The binder covered a long, mostly helical surface of an ArsR-family transcriptional regulator from Actinomycetota. At one end lay the target's N-terminal helices and a nearby loop, and from there a C-terminal helix carried a strip of aromatic and aliphatic side chains flanked by charges.

Target sequence: MVNDPYRALAHPIRRGIVERLAGGSTTVGEATRDFDVSKPAITKHLKVLEEAGVVTRVVDGRTHRLELEMTKLAEPGEWIAAQRTRWERLFDVVGDYLDERKESR

The starting binder was a minibinder of 88 residues, folded as two long helices: MSKRELLRELFSVIDEILGLLDEMREGRRAMLRQLEAVRAEEEAGADPAEARRKRRAILARHREHEGGIEQKLEELHEEAKEINEALQ

Modelled complex:
């Protein structure tokens, strides 16, 4: 399972939470109220955002606040580059195998 | 541009990125199906030299297809990065 910030932001509810946090930190209640889904569903959406590193929870006494962690959105280019590197190595290995069966080189 | 408008643009770019990632996954699945078909033909008696040529062609086309997607992903990532910087 890939904790991908792009995939974390695919769902409309999670996008809504992020939009509320754009103006600054809010409480968990303020960030998550008035969505037309169950409380367990909201909890799951928030967990997805936290696990992907898009949202950070800060505890101040009994109050839980949420903040955006926008730096994770800037880092997914490394994921794309890593996938390209793995494929280039695979193509080189397969290409070398196929060339071993040829007479001319 | 407001932060809300910037986020909506960012989400649009993210949608394009996710679509290309799905296209890459589907392209990998298609390549594997094509390679399996070549293997089945070889097991059924097809010329081994022809099977090698088919596998090479499949891999070459897939590599070019993924390269095109990767170039588009790099461009979209730069756009997402610029929007994200404006959100700061």
């Amino acid at each position: 399972m890939v904790n991908d910030p792009y995939r974390a932001l695919a769902h409309p509810i999670r996008r809504g939470i992020v939009e509320r946090l754009a103006g600054g930190s809010t409480t968990v209640g303020e960030a998550t109220r008035d969505f037309d889904v169950s409380k367990p569903a909201i909890t799951k959406h928030l967990k997805v955002l936290e696990e992907a590193g898009v949202v950070t929870r800060v505890v101040d006494g009994r109050t839980h606040r949420l903040e955006l962690e926008m730096t994770k959105l800037a880092e997914p280019g490394e994921w794309i580059a890593a996938q390209r590197t793995r494929w280039e190595r695979l193509f080189d290995v397969v290409g070398d195998y196929l060339d071993e069966r040829k007479e001319s080189r | 541009m407001s932060k809300r408008e910037l986020l909506r643009e960012l989400f649009s770019v993210i949608d394009e990125i996710l679509g290309l990632l799905d296209e890459m996954r589907e392209g990998r699945r298609a390549m594997l199906r094509q390679l399996e078909a070549v293997r089945a033909e070889e097991e059924a008696g097809a010329d081994p030299a022809e099977a090698r040529r088919k596998r090479r062609a499949i891999l070459a086309r897939h590599r070019e297809h993924e390269g095109g997607i990767e170039q588009k992903l790099e461009e979209l990532h730069e756009e997402a990065k610029e929007i994200n910087e404006a959100l700061q």

All structures and outcomes here were computed rather than measured, with each effect judged by comparing predicted interfaces. Each variant was built on the best design so far, the incumbent, and compared with it. Substitutions always refer to the binder.

Leu35 to Ile with Arg52 to His gave a predicted gain, and this variant became the incumbent. Leu35 had made no consistent contact, whereas Ile35 grazed target Val94 and Leu98. Arg52 had only brushed target Arg101, while His52 settled against target Leu98 and Lys102. Removing an arginine from this basic neighborhood may have helped, though either substitution could have been responsible.

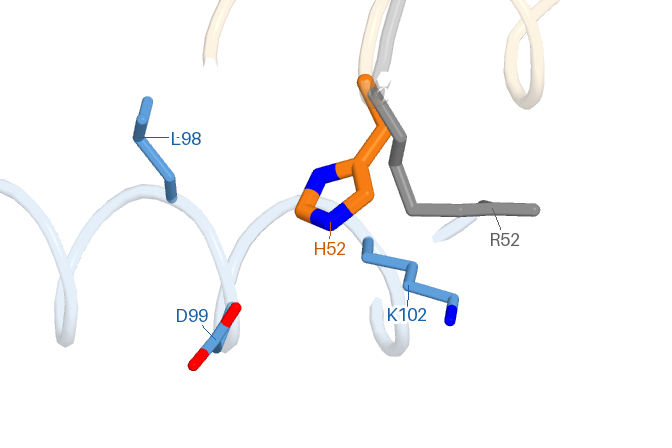
Arg52 to His near target Leu98, Asp99 and Lys102, with the old binder laid onto the new pose, the old side chain in gray, the new in orange and target residues in blue. The close-ups each come from a single predicted structure, whose polar contacts are dashed; the discussion ignores those that don't recur across predictions.

Asp15 to Glu with Glu74 to Asp brought a large predicted loss and was discarded. Asp15 had formed a salt bridge with target Arg15, and Glu74 another with target Arg84 while lying against Ile80. Both charges were preserved, so side-chain reach may have mattered, but the variant could not be placed reliably enough to tell.

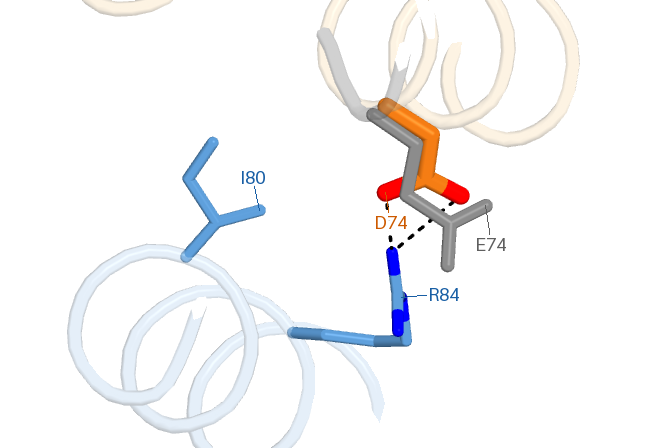
Glu74 to Asp, with target Ile80 and Arg84.

Phe11 to Tyr with Arg39 to Glu was predicted to impair binding severely, leaving the incumbent in place. Phe11 had nestled among target Arg15, Val18 and Glu19. Tyr11 hydrogen-bonded to the backbone of target Arg15 but gave up the other two, suggesting that the hydroxyl displaced the ring. Glu39 removed a positive charge beside target Arg101, though it hardly reached that residue.

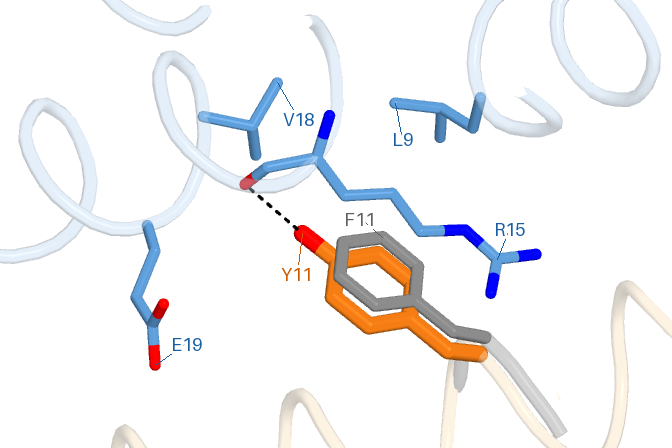
Phe11 to Tyr, with target Leu9, Arg15, Val18 and Glu19.

Glu66 to Asn, Glu70 to Met and Asn84 to Glu together were predicted to improve binding, and all three were carried forward. Asn66 stayed against target Trp87 and Phe91, now without a charge beside those rings. Binder Met70 traded a salt bridge with target Arg84 for packing along Gln83 and Arg84. At binder position 84, the hydrogen bond to the target loop's backbone moved from Met70 to Thr71. The three contributions could not be separated.

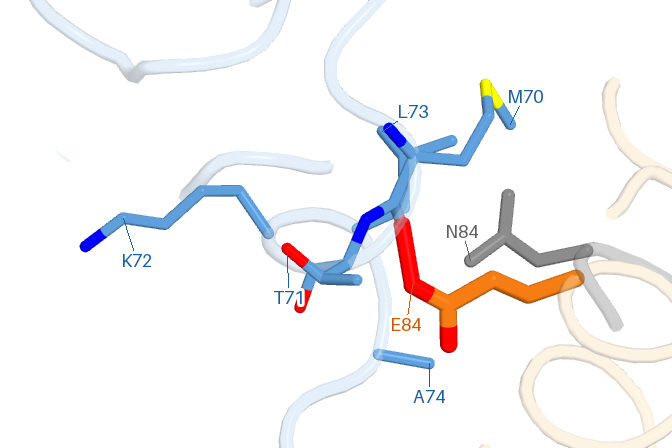
Asn84 to Glu, with the target loop from Met70 to Ala74.

Arg39 to Lys with Arg56 to His left predicted binding essentially unchanged, so the incumbent stayed. Lys39 lost a marginal contact with target Arg101. Arg56 had hydrogen-bonded to the backbone of target Gly95, leaned on Leu98 and paired with Asp99. His56 kept the leucine contact and hydrogen-bonded to the aspartate, apparently an adequate replacement.

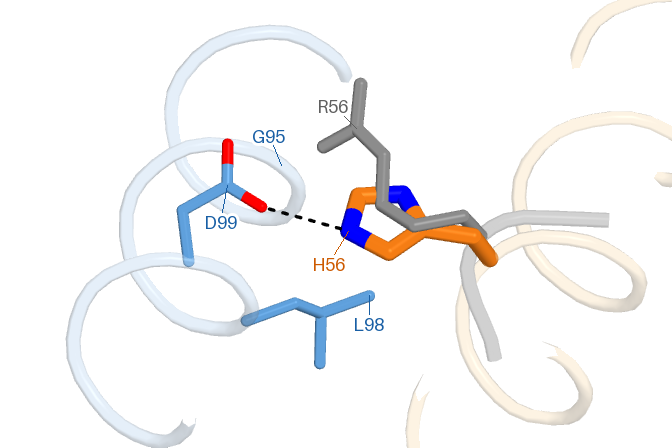
Arg56 to His, with target Gly95, Leu98 and Asp99.

With Lys3 to Asp and Arg56 to Ala, the predicted loss was large, and neither was kept. Asp3 still touched target Ala22, but Ala56 lost both polar links and scarcely reached target Leu98. Given the tolerance for histidine, position 56 probably needed to reach target Asp99, although the charge reversal at position 3 may also have cost something.

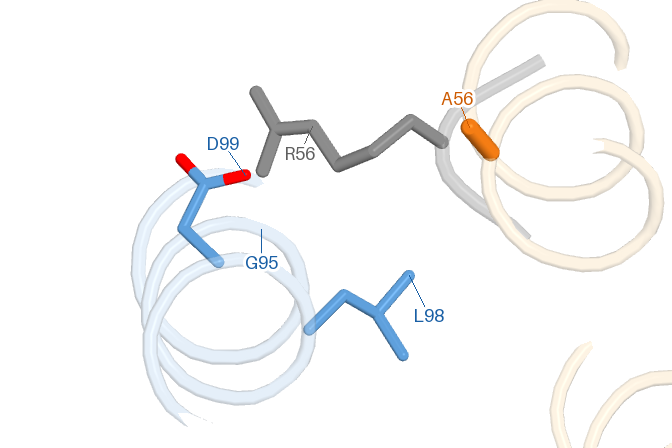
Arg56 to Ala, with target Gly95, Leu98 and Asp99.

Arg39 to Glu with Lys81 to Leu produced a predicted gain and a new incumbent. This time Glu39 formed a salt bridge with target Arg101, a natural partner for an acid. Leu81 gave up the lysine's packing on target Pro76 and only skimmed its neighbors, while binder Leu73 picked up target Ile80. The result also made Tyr11 the likelier cause of the earlier loss involving Glu39.

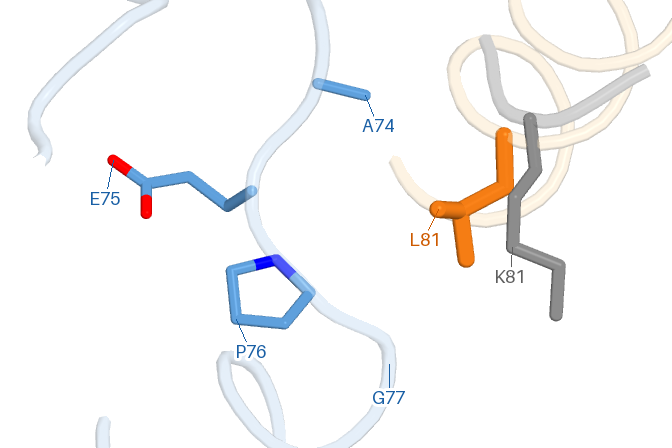
Lys81 to Leu, with target Ala74, Glu75, Pro76 and Gly77.

Leu18 to Phe, His77 to Tyr and Gln88 to His were predicted to impair binding sharply and were dropped. His77 had hydrogen-bonded to target Tyr6 and the backbone of Pro76. Tyr77 still packed against target Tyr6, Trp79 and Ile80 but made neither bond, perhaps because its hydroxyl lay too far out. Phe18 exchanged target Ala10 for Val2, and His88 remained on target Thr71.

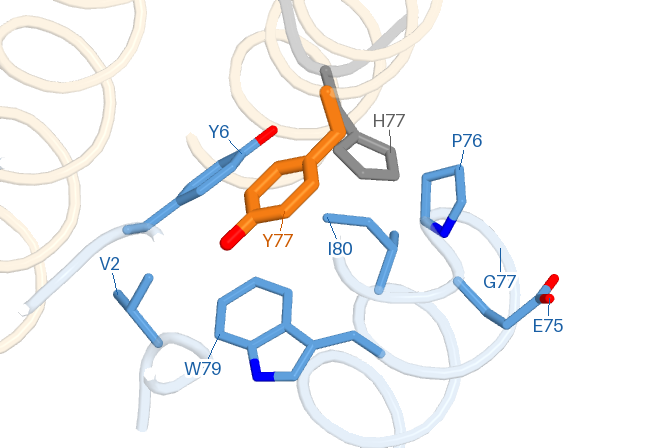
His77 to Tyr, with target Tyr6, Glu75, Pro76, Trp79 and Ile80 among the residues drawn.

A variant combining Arg8 to Glu, Leu59 to Ala and Glu84 to Ala showed a predicted loss and was set aside. Each substitution removed something. Glu8 forfeited the salt bridge to target Glu19, Ala59 was too short to pack well on target Phe91, Val94 and Leu98, and Ala84 lost the hydrogen bonds that Glu84 had by then formed with the backbone of target Leu73 and Ala74.

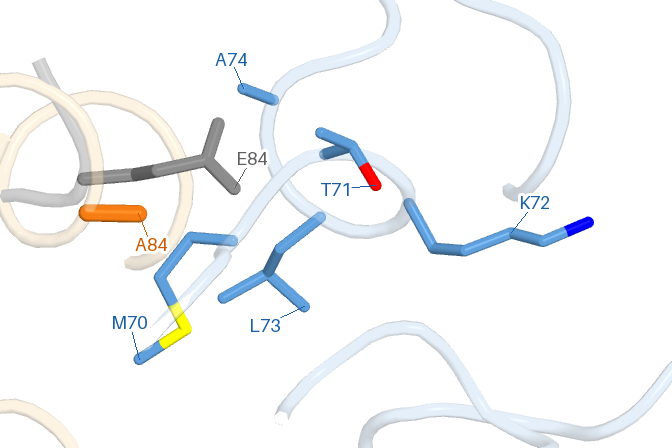
Glu84 to Ala, with the target loop from Met70 to Ala74.

Arg25 to Ile, Glu42 to Pro and Leu59 to Tyr also came out as a predicted loss, and the incumbent held. Ile25 removed a like charge near target Arg7, and Tyr59 kept the leucine's partners while adding a hydrogen bond to the backbone of target Phe91. Pro42, however, abandoned salt bridges with target Arg101 and Arg105 and put a proline in a helix, making it the most plausible liability.

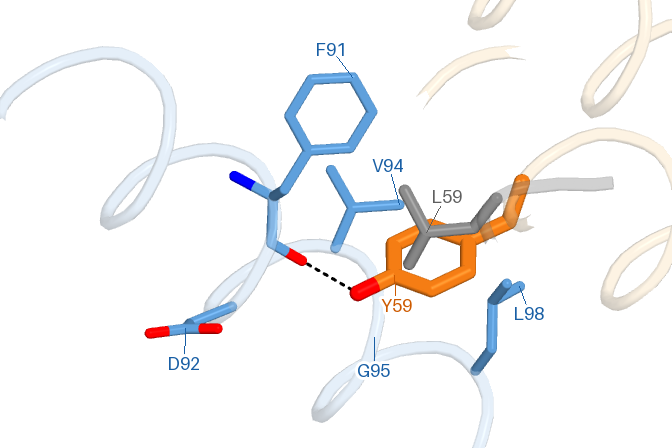
Leu59 to Tyr, with target Phe91, Asp92, Val94, Gly95 and Leu98.

Leu18 to Lys, Glu74 to Val and Leu81 to Val were together predicted to impair binding and were not retained. Leu18 had rested on target Tyr6, Arg7 and Ala10, whereas Lys18 found no stable partner, possibly repelled by the arginine. Val74 kept target Ile80 but could not pair with Arg84. Val81 gained packing on target Leu73, evidently too little to compensate.

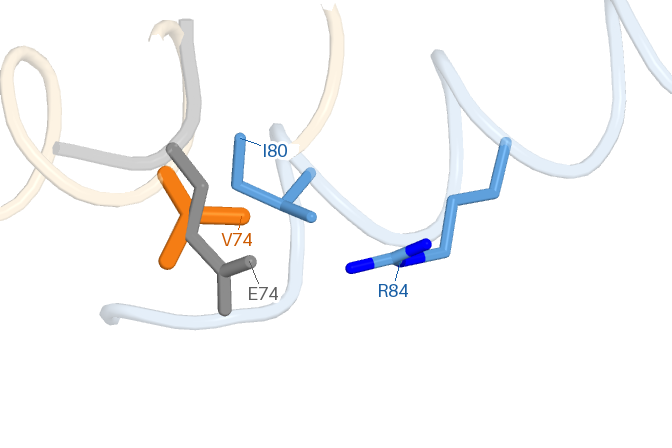
Glu74 to Val, with target Ile80 and Arg84.

For Arg63 to Phe with Glu84 to Asn, the prediction was a loss, so the incumbent remained. Phe63 packed on target Trp87 and Phe91 but sacrificed salt bridges to target Glu88 and Asp92, which suggests that this edge of the aromatic strip preferred a positive charge. Asn84 returned to the backbone of target Met70, releasing the bonds to target Leu73 and Ala74.

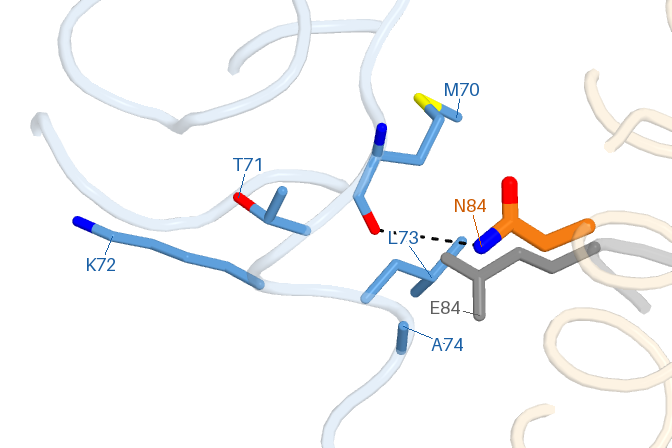
Glu84 to Asn, with the target loop from Met70 to Ala74.

Phe11 to Ile with Glu84 to Leu caused a large predicted loss and was rejected. Phe11 had been touching target Leu9, Arg15, Val18 and Glu19, and the smaller, branched isoleucine kept only Arg15. Leu84 lay against target Met70 and Leu73, but its side chain could not hydrogen-bond to the loop. As with tyrosine, replacing Phe11 appeared to leave its site poorly filled.

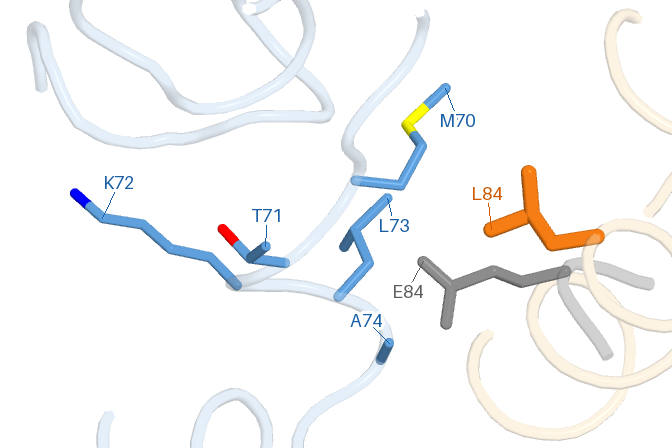
Glu84 to Leu, with the target loop from Met70 to Ala74.

Arg4 to Ile with Arg28 to Trp yielded a predicted gain, and the variant took over as incumbent. Ile4 packed against target Glu19, which the arginine had only grazed. Trp28 kept the contacts with target Trp87 and Leu90 and extended them to Phe91 and Val94. A broad indole seems well suited to that hydrophobic strip, although it was not tested alone.

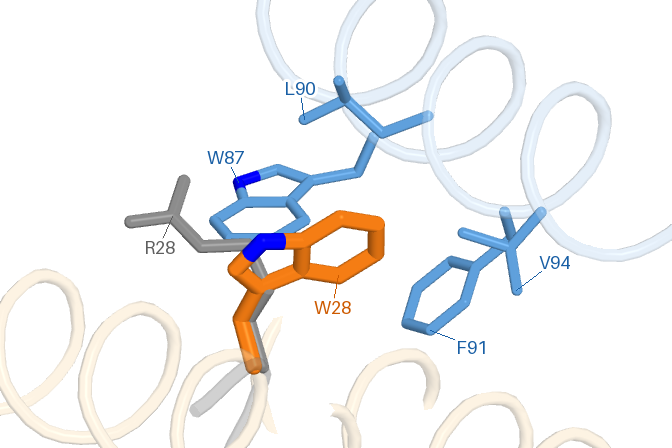
Arg28 to Trp, with target Trp87, Leu90, Phe91 and Val94.

Leu10 to Phe with Arg55 to Glu was predicted to impair binding and went no further. Locally both looked favorable: Phe10 added target Leu9 and Met70 to its contact with Leu73, and Glu55 replaced a like-charge encounter with salt bridges to target Arg101 and Arg105. These contacts did not explain the loss, though elsewhere binder His77 lost its bond to the backbone of target Pro76.

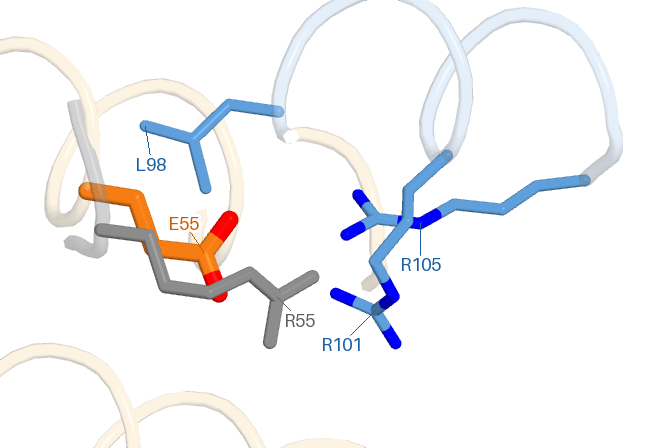
Arg55 to Glu, with target Leu98, Arg101 and Arg105.

Leu18 to Phe with His62 to Tyr registered a predicted loss, and the incumbent was kept. Phe18 touched the same target residues as the leucine, Tyr6, Arg7 and Ala10, and Tyr62 remained at the fringe of target Phe91. Neither accounted directly for the outcome, but binder His77 again let go of target Pro76, so the added bulk may have shifted the fit.

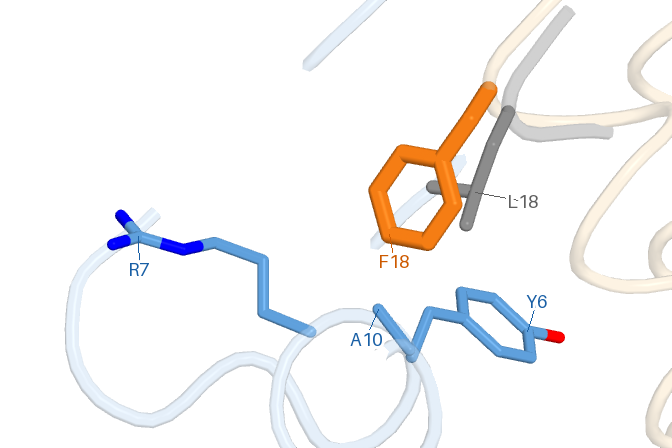
Leu18 to Phe, with target Tyr6, Arg7 and Ala10.

Leu18 to Met with Met31 to Leu led to a predicted loss and was not adopted. Met18 only brushed target Tyr6 and Arg7 and no longer reached Ala10. Leu31 held target Phe91 but lost Val94. Both side chains stayed hydrophobic, so the cost probably lay in their shape.

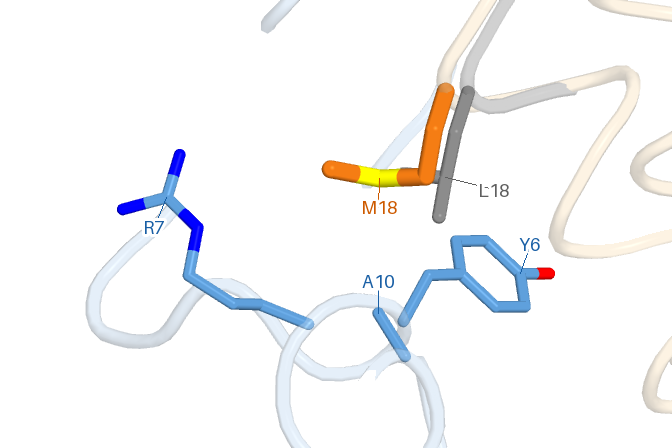
Leu18 to Met, with target Tyr6, Arg7 and Ala10.

Met31 to Gln with Ala80 to Lys was predicted to impair binding greatly, and the incumbent stood. The polar Gln31 lost target Val94 and barely met Phe91. Lys80 stayed on target Tyr6 and added a hydrogen bond to the backbone of target Leu73, but binder Leu10 lost its packing on that residue, hinting that the long side chain crowded the site.

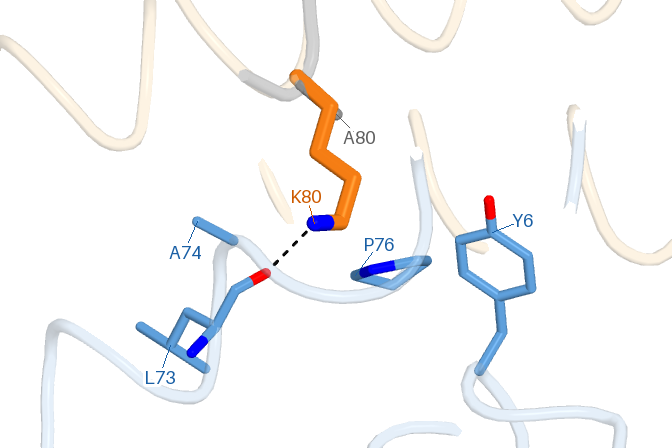
Ala80 to Lys, with target Tyr6, Leu73, Ala74 and Pro76.

The best design overall was therefore the variant that introduced Ile4 and Trp28, which also inherited Ile35, Glu39, His52, Asn66, Met70, Leu81 and Glu84. Its interface was modelled with confidence, and it was predicted to bind far better than the starting design.

Its sequence: MSKIELLRELFSVIDEILGLLDEMREGWRAMLRQIEAVEAEEEAGADPAEAHRKRRAILARHREHNGGIMQKLEELHEEALEIEEALQ

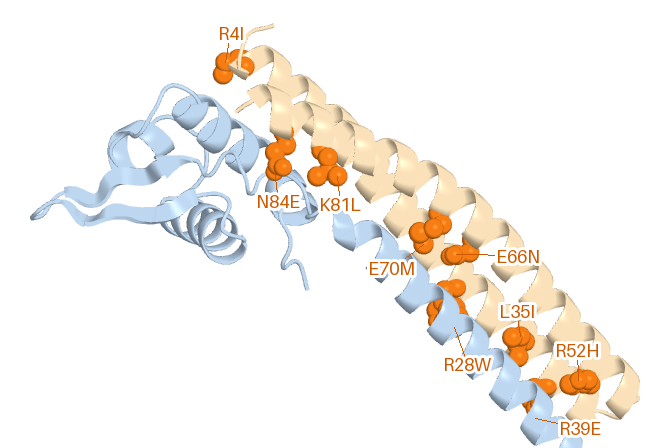
The final complex, with the target in pale blue, the binder in pale orange and the side chains that differ from the start as orange spheres.

Because substitutions always came in groups, the preferences at single positions remain inferences. On the target's N-terminal helices, the predictions favored binder Phe11 against Leu9, Arg15, Val18 and Glu19, and binder Leu18 against Tyr6, Arg7 and Ala10. Along the target's hydrophobic strip from Trp87 to Leu98, they favored nonpolar side chains: tryptophan at binder position 28, methionine at 31 and 70, isoleucine at 35 and leucine at 59.

Around these cores, the predictions favored complementary charges: binder Arg8 for target Glu19, Asp15 for target Arg15, Glu39 and Glu42 for the basic patch of target Arg101 and Arg105, Arg63 for target Glu88 and Asp92, and Glu74 for target Arg84. Arginine or histidine at binder position 56 served target Asp99, while binder His77 and Glu84 supplied hydrogen bonds to the target loop's backbone.

The changes to avoid, by these predictions, were replacing Phe11 or Leu18 even with similar residues, putting a polar side chain at 31 or a long one at 80, and giving up salt bridges or backbone hydrogen bonds with nothing to offset them. A new contact was no guarantee of a predicted gain, particularly when the binder lost packing elsewhere.